# Antibody edits on the surface of a Pseudonocardia thioredoxin

The surface this antibody Fv covers on Pseudonocardia thioredoxin combines a greasy helical patch with a neighbouring strand bearing arginine and tryptophan. Every structure and outcome here is computed, and none comes from a binding measurement.

Target sequence: MARTRIRELVVVHDARCATCSRIAQELPGCVTVRVRARSCREPRLAEIYPNLPADVAGCWVPAVGVVRTDGQVRWWPGMRGVLGIAPVLRPGSLPVAVRLLREAVAARR

Starting Fv: VH: QVQLVQSGAEVKKPGASVKVSCKASGYISIFYITHWVRQAPGQGLEWIGEFILVLDYTNYNEKFKSKATMTVDTSTNTAYMELSSLRSEDTAVYYCASVPIGVGPVALDYWGQGTLVTVSS VL: DIQMTQSPSSLSASVGDRVTITCSASSSLYSAYWYQQKPGKAPKLLIYDTSNLESGVPSRFSGSGSGTDYTFTISSLQPEDIATYYCQQDSADSLTFGQGTKVEIK

Structure prediction before any mutation:
């Protein structure tokens, strides 16, 4: 059985949208690792994260980034963000995490 | 551990529809994902899309968005894929596949036996 | 979508030979997955997350690579390894398979 070590989660969201920002505020309580919030409006975000998907960098869709202990980041844009959260989810937090993700994705429109 | 059993072979005329089933037995977690993959005779594997159970959400390969519809009946643990407006080039074996959580959500570890859909005039 | 190109499309080798199959992607991948498909059967996962063997897979199978270039190796080809092998990419929102490599015994 391969062991994947997750150092932290990164949430990329639109900081100018209050409902989009709830995931950044509440997700830390749902997971067992640190959560770093980033705004898609940061002017050099793609330089910080060179593999950031273009539609995330352009504020079209929020994303969950899974940062591994080796420094690699795996991006899960949109609703697939639940797949990135799942390995580090606290027991009983799934409904809250799913709600936060749905709200962030829906608020982009 | 999951076993996937698919419905039997189908022969259809062009323009018809077909609905393929994939019944899962054994333990199904809330993070269960059903993938559908097709293989035309003598050809390679082609991903059609995925259904993510916890989200009730389907992510389609763009090529198949207007052709395929995926659903799951959680009371029977059966996934369905309906293909519409069948053409001869849709002749293929259609597989369902699922993932265990431990190997990641895109590692297709469990496969059904395949369902041959033949579209002929 | 990411395009996957497998090389070679087919090969023939003797029992005991080292066999290498490559998979090139049109853009950088997170990881690659390798499947074996025998005639008339569903594919079988051999390698996940680039280099990890699935449970029950013999140690003669291995995978490596990063970025756009990934390699699958059979260190000593056996008669039961006659099959078609596929790579699969793991992208942000879709899956793509290589076109396959048919492996035969001389």
């Amino acid at each position: 059985m391969a062991r994947t070590r997750i150092r932290e989660l990164v949430v990329v969201h639109d900081a100018r949208c209050a409902t989009c920002s709830r995931i950044a505020q509440e997700l830390p309580g749902c997971v067992t690792v640190r959560v770093r919030a980033r705004s898609c409006r940061e002017p050099r975000l793609a330089e910080i994260y060179p593999n950031l998907p273009a539609d995330v960098a352009g504020c079209w869709v929020p994303a969950v980034g899974v940062v591994r202990t080796d420094g690699q980041v795996r991006w899960w844009p949109g609703m697939r963000g639940v797949l990135g959260i799942a390995p580090v989810l606290r027991p009983g937090s799934l409904p809250v995490a799913v709600r936060l993700l749905r709200e962030a994705v829906a608020a982009r429109r | 551990q999951v076993q996937l059993v698919q419905s039997g072979a189908e022969v259809k005329k062009p323009g018809a529809s077909v609905k393929v089933s994939c019944k899962a037995s054994g333990y199904i977690s809330i993070f269960y994902i059903t993938h559908w993959v097709r293989q035309a005779p003598g050809q390679g594997l082609e991903w059609i899309g995925e259904f993510i159970l916890v989200l009730d959400y389907t992510n389609y390969n763009e090529k198949f968005k207007s052709k395929a519809t995926m659903t799951v009946d959680t009371s029977t643990n059966t996934a369905y894929m309906e293909l519409s407006s069948l053409r001869s080039e849709d002749t293929a074996v259609y597989y369902c596949a699922s993932v265990p959580i431990g190997v990641g959500p895109v590692a297709l570890d469990y496969w059904g036996q395949g369902t041959l859909v033949t579209v002929s005039s | 979508d990411i395009q996957m190109t497998q090389s070679p499309s087919s090969l023939s080798a003797s029992v005991g030979d080292r066999v290498t199959i490559t998979c090139s992607a049109s853009s950088s991948l997170y990881s690659a997955y390798w499947y074996q498909q025998k005639p008339g059967k569903a594919p079988k996962l051999l390698i996940y997350d680039t280099s990890n063997l699935e449970s029950g897979v013999p140690s003669r199978f291995s995978g490596s690579g990063s970025g756009t270039d990934y390699t699958f190796t059979i260190s000593s080809l056996q008669p039961e390894d006659i099959a078609t092998y596929y790579c699969q990419q793991d992208s942000a929102d879709s899956l793509t398979f290589g076109q396959g490599t048919k492996v035969e015994i001389k």

Binder residues carry HC (heavy chain) or LC (light chain) and are numbered sequentially along each chain; unprefixed residues are the target's. Each step is compared with the baseline, the best design so far.

## The helical patch and the strand beside it

Problem: Step 1 makes HC F31V/V54I, in CDR-H1 and CDR-H2. What happens to predicted affinity?

Solution: The pair is expected to leave affinity about the same, and the baseline stays. HC F31 lies against A86 and L94, which the smaller valine only grazes. HC I54 keeps L94 and exchanges V82 for V98, while LC D49 gains a salt bridge to R68. These gains and losses may cancel.

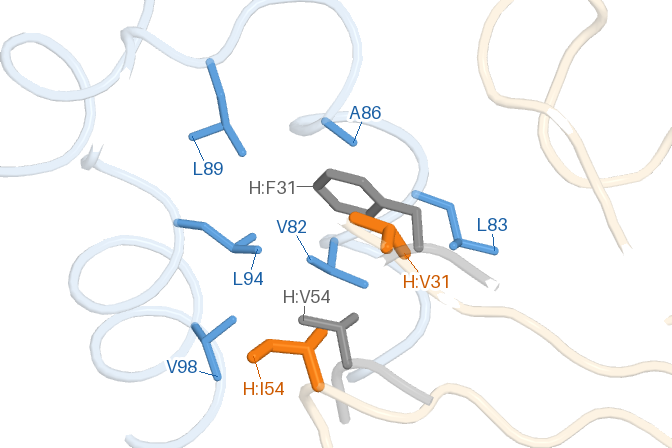
HC F31V/V54I near V82, L83, A86, L94 and V98, with old side chains gray, new ones orange and target residues blue. The close-ups each come from a single predicted structure, whose polar contacts are dashed; a bond that most other predictions lack is treated as absent in the text.

Problem: Step 2 places an acid near R74 with LC S91E in CDR-L3. How does it fare?

Solution: It is expected to reduce affinity and is dropped. The serine's backbone hydrogen bond to R74 disappears, and glutamate forms no salt bridge in return. HC V106 gains W76, but HC P105 loses W76 and L83, and LC Y30 loses its bond to the W75 backbone. The edit seems to unsettle the local fit.

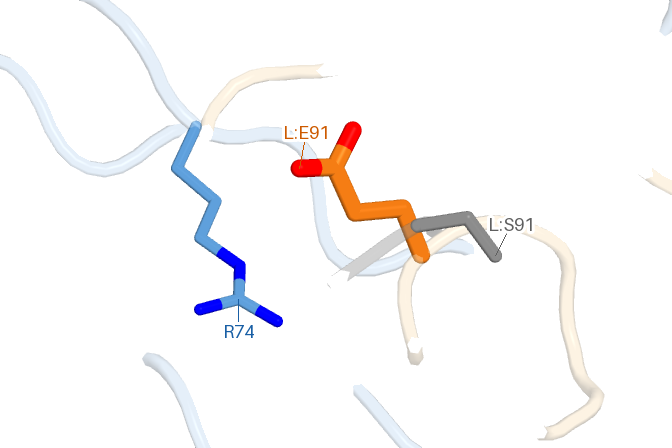
LC S91E beside R74.

Problem: Step 3 combines HC L55V in CDR-H2 with LC D90T in CDR-L3. What follows?

Solution: Together they are expected to reduce affinity, so neither is kept. HC V55 retains leucine's contacts with M79, V82 and V98 and its backbone bond to R102, whereas LC T90 gives up the R74 salt bridge. The pose shifts, taking HC I30 and HC F31 off L94. This step cannot divide the cost between the edits.

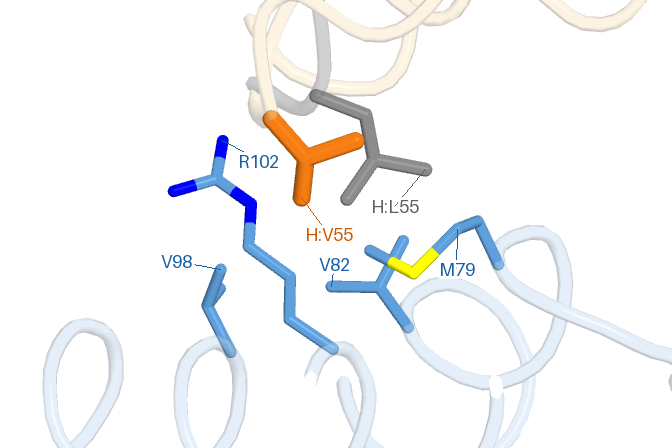
HC L55V among M79, V82, V98 and R102.

Problem: Step 4 tries LC A92E, in CDR-L3 near R80. What is the effect?

Solution: Affinity is expected to stay similar, and the baseline stands. Glutamate preserves the backbone hydrogen bond to R80 but loses alanine's contact with P77, and HC I30 leaves L94. No salt bridge forms, so the charge apparently adds little.

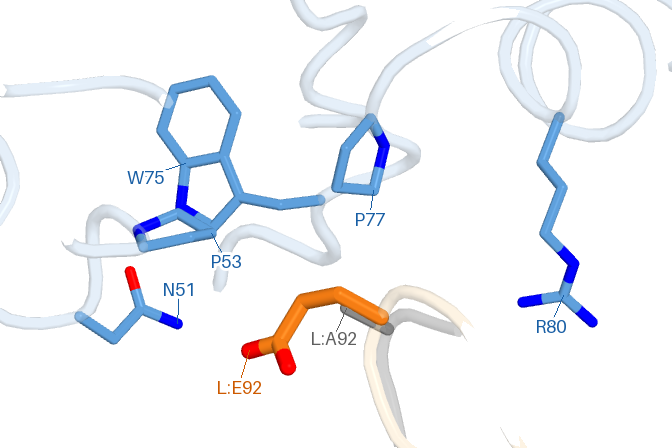
LC A92E with N51, P53, W75, P77 and R80.

Problem: Step 5 tests a shorter acid, LC S91D. What does the prediction say?

Solution: This edit is expected to reduce affinity and is discarded. Like glutamate, aspartate loses the backbone bond to R74 and scarcely reaches that residue. Both results suggest that small, neutral serine suits this turn better than an acid.

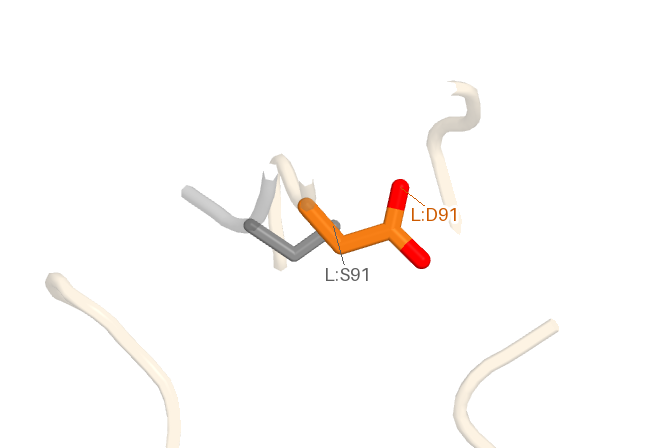
LC S91D, with no target residue close enough to be drawn.

Problem: Step 6 pairs HC L55R with the framework edit LC Y48H. How does binding respond?

Solution: The pair is expected to reduce affinity sharply and is rejected. No reliable pose emerges, so the new contacts are unknown. In the baseline, LC Y48 only brushes M1, while HC L55 sits among M79, V82 and V98. A charge in that greasy site, near R102, is a plausible cause, though the edits are not separated.

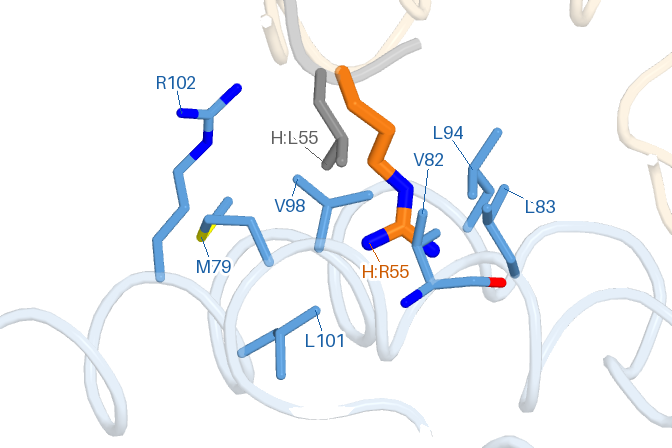
HC L55R laid onto the earlier design's pose, with M79, V82, L83, L94, V98 and R102.

## The heavy-chain loops around L83 and A86

Problem: Step 7 introduces HC G102F in CDR-H3. What does the ring do?

Solution: It is expected to enhance affinity, and this design becomes the baseline. Glycine makes no lasting contact, whereas phenylalanine rests on A86, which HC F31 vacates. HC V106 picks up W76 as HC P105 releases W76 and L83. Covering exposed nonpolar surface probably supplies the benefit.

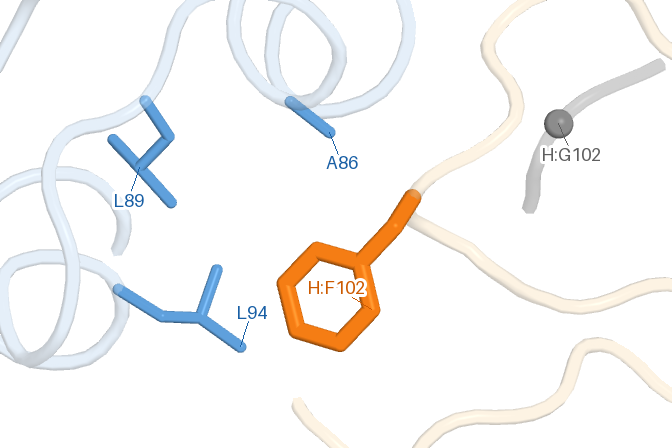
HC G102F near A86, L89 and L94, with the old binder laid onto the new pose.

Problem: Step 8 makes HC I33W/Y57W, in CDR-H1 and CDR-H2. What is the result?

Solution: A large reduction in affinity is expected, and both edits are dropped. HC I33 normally meets L83 and HC Y57 meets M79, but the variant has no dependable pose. One or both tryptophans may be too bulky for this part of the helix.

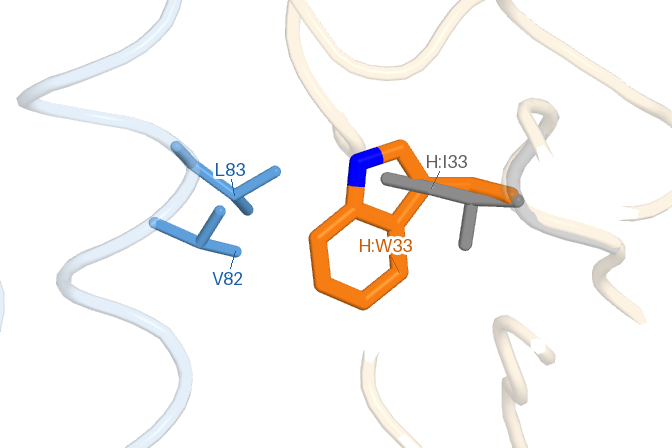
HC I33W laid onto the earlier design's pose, beside V82 and L83.

## CDR-L1 at the strand

Problem: Step 9 swaps one small polar residue for another with LC S31N. Does it matter?

Solution: No appreciable change in affinity is expected, so serine stays. It only skims R74, and asparagine makes no consistent contact, suggesting that this position contributes little.

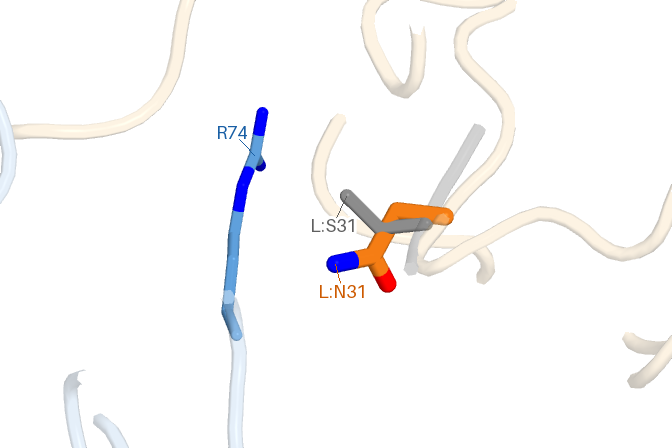
LC S31N near R74.

Problem: Step 10 makes the neighbouring edit LC Y30N. What happens?

Solution: It is expected to reduce affinity greatly and is not kept. Tyrosine lies against R74 and hydrogen-bonds to the W75 backbone, while asparagine just grazes N51 and R74. The shorter side chain probably lacks both the reach for that bond and a broad face to set against arginine.

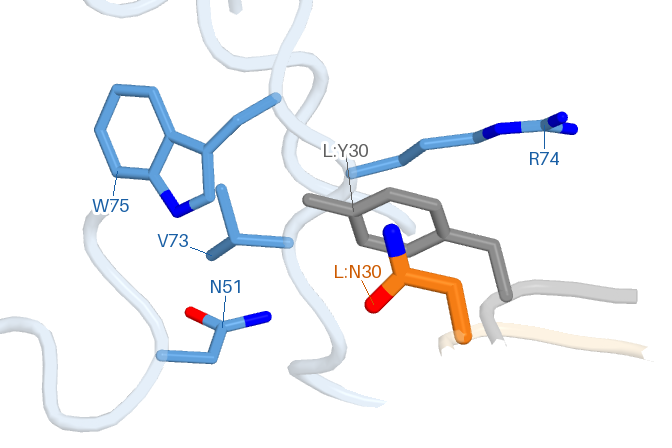
LC Y30N with N51, V73, R74 and W75.

## CDR-H3 near W76

Problem: Step 11 enlarges two CDR-H3 residues with HC G104F/V106I. How does the design fare?

Solution: The pair is expected to enhance affinity and joins the baseline. HC G104 has only glancing contacts, but phenylalanine nestles among T4, I6, V66, R68, R74 and P87 and forms a backbone-to-backbone hydrogen bond with T4. HC I106 keeps valine's contact with W76, HC I101 gains L94, and HC V103 reaches R3. Filling a hollow lined by nonpolar groups and arginine stems is a likely explanation, although neither edit is tested alone.

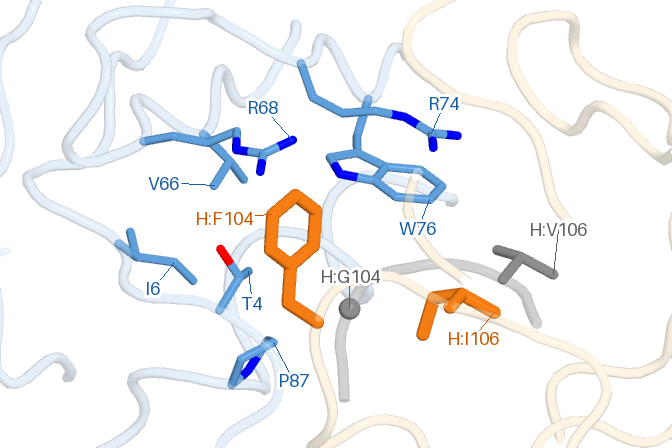
HC G104F/V106I with T4, I6, V66, R68, R74, W76 and P87, the old binder laid onto the new pose.

Problem: Step 12 moves a side-chain branch with HC I106L. What changes?

Solution: Affinity is expected to hold roughly steady, and isoleucine remains. Leucine touches R80 as well as W76, and HC P105 regains W76 and L83. However, HC F104 loses I6, V66 and its backbone bond to T4, so the loop seems to trade one grip for another.

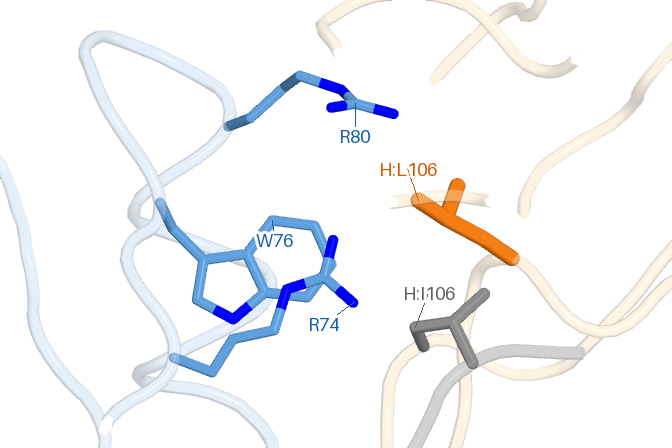
HC I106L beside R74, W76 and R80.

## The arginines and the helices

Problem: Step 13 joins HC E50Y in CDR-H2 to LC Y30D. What is the outcome?

Solution: These edits are expected to reduce affinity, leaving the baseline in place. HC Y50 forfeits the salt bridge to R80. LC D30 loses tyrosine's hold on R74 and W75 without forming a salt bridge of its own. LC A92 gains a backbone bond to R80, apparently too little to compensate. Either edit could contribute to the loss.

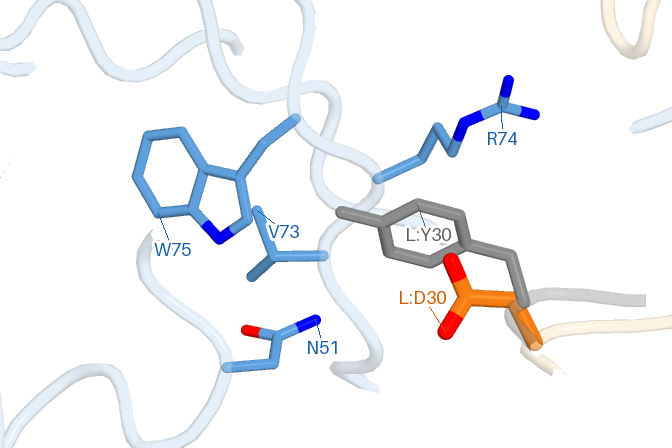
LC Y30D with N51, V73, R74 and W75.

Problem: Step 14 makes HC L55V alone. What does it do on this baseline?

Solution: Valine is expected to enhance affinity and is carried forward. It keeps M79, V82 and V98 but loses the backbone bond to R102; elsewhere, LC Y30 gains contact with W75 and HC I101 leaves L94. These contacts do not clearly explain the gain. The result casts suspicion on LC D90T in step 3, though the baseline has changed since then.

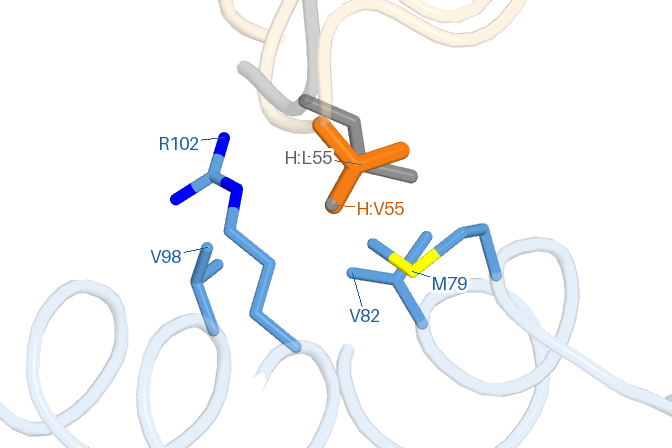
HC L55V with M79, V82, V98 and R102.

Problem: Step 15 removes a hydroxyl with HC Y57F. How does affinity respond?

Solution: It is expected to be essentially unchanged, so tyrosine is retained. Both rings lie against M79 and R80, implying that the hydroxyl contributes little.

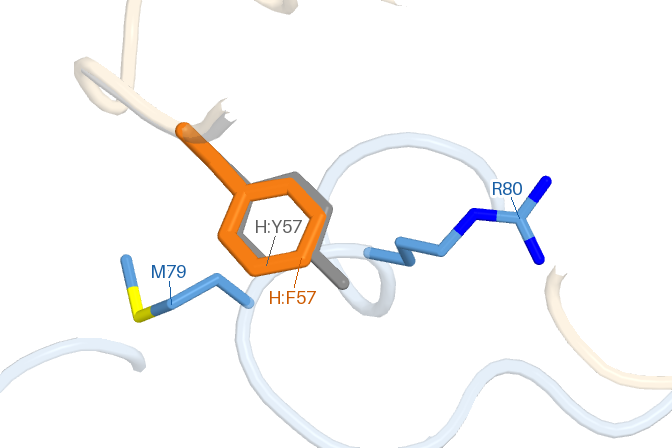
HC Y57F beside M79 and R80.

## The CDR-H3 tip and CDR-L3

Problem: Step 16 adds a hydroxyl with HC F102Y. What follows?

Solution: Affinity is expected to remain comparable, and phenylalanine stays. Both residues cover A86 and share a backbone-to-backbone hydrogen bond with M1. Tyrosine also leans on M1, with no evident benefit.

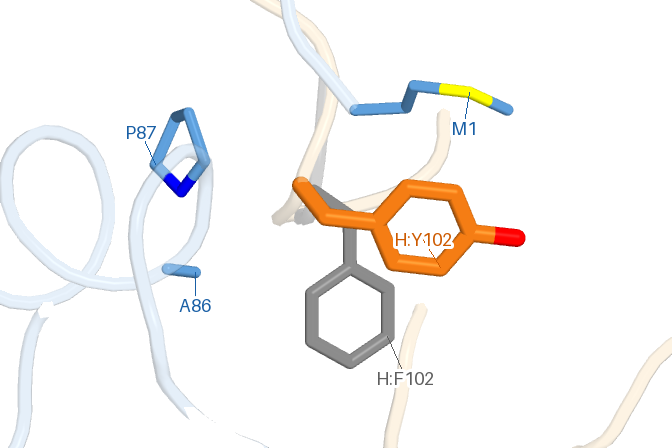
HC F102Y near M1, A86 and P87.

Problem: Step 17 neutralizes an acid with LC D90N. What is the effect?

Solution: The expected affinity is about the same, and aspartate is kept. Asparagine preserves the backbone bond to R74 and replaces the salt bridge with a hydrogen bond, while LC Y30 loses its packing against W75. A polar partner for R74 seems sufficient even without charge, a role threonine does not fill in step 3.

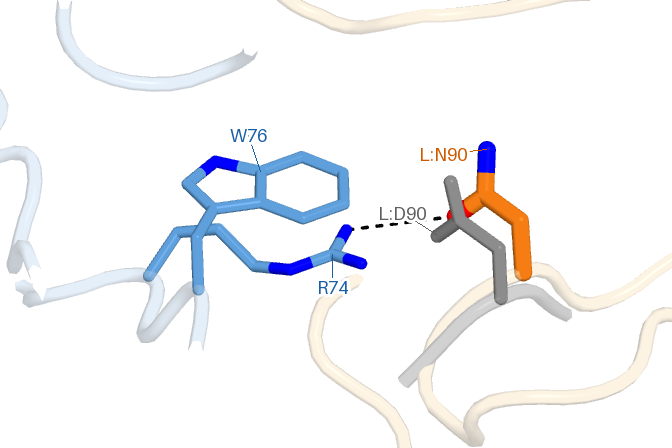
LC D90N beside R74 and W76.

## The assembled interface

The best design is the baseline from step 14, carrying HC L55V/G102F/G104F/V106I. It is expected to bind far more strongly than the starting Fv, and its interface is predicted with confidence.

Final Fv: VH: QVQLVQSGAEVKKPGASVKVSCKASGYISIFYITHWVRQAPGQGLEWIGEFILVVDYTNYNEKFKSKATMTVDTSTNTAYMELSSLRSEDTAVYYCASVPIFVFPIALDYWGQGTLVTVSS VL: DIQMTQSPSSLSASVGDRVTITCSASSSLYSAYWYQQKPGKAPKLLIYDTSNLESGVPSRFSGSGSGTDYTFTISSLQPEDIATYYCQQDSADSLTFGQGTKVEIK

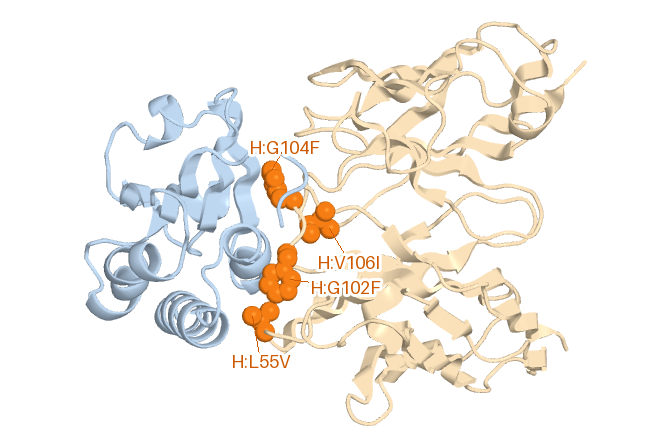
The whole final complex, with the target pale blue, the binder pale orange and side chains that differ from the start as orange spheres.

## What this target wants from a binder

On the helices, the predictions favor nonpolar side chains of moderate size: HC I33 and HC I52 against L83, and HC V55 among M79, V82 and V98. A phenylalanine or tyrosine ring suits both HC 57, against M79 and R80, and HC 102, over A86. The favored CDR-H3 also sets HC F104 into the hollow around I6, V66 and P87, bonds its backbone to the target's N-terminus, and covers W76 with isoleucine or leucine at HC 106.

Along the strand, the predictions favor LC Y30 against R74 and W75, aspartate or asparagine at LC 90, and serine at LC 91. The best design also keeps HC E50 paired with R80, and has salt bridges from LC D49 to R68 and HC D109 to R3.

They argue against acids at LC 91 and short polar replacements for LC Y30. Arginine at HC 55, tryptophan at HC 33 or HC 57, tyrosine at HC 50, histidine at LC 48 and threonine at LC 90 also warrant caution, although each is seen only alongside another edit. Despite the target's many arginines, none of the newly introduced acids yields a predicted gain.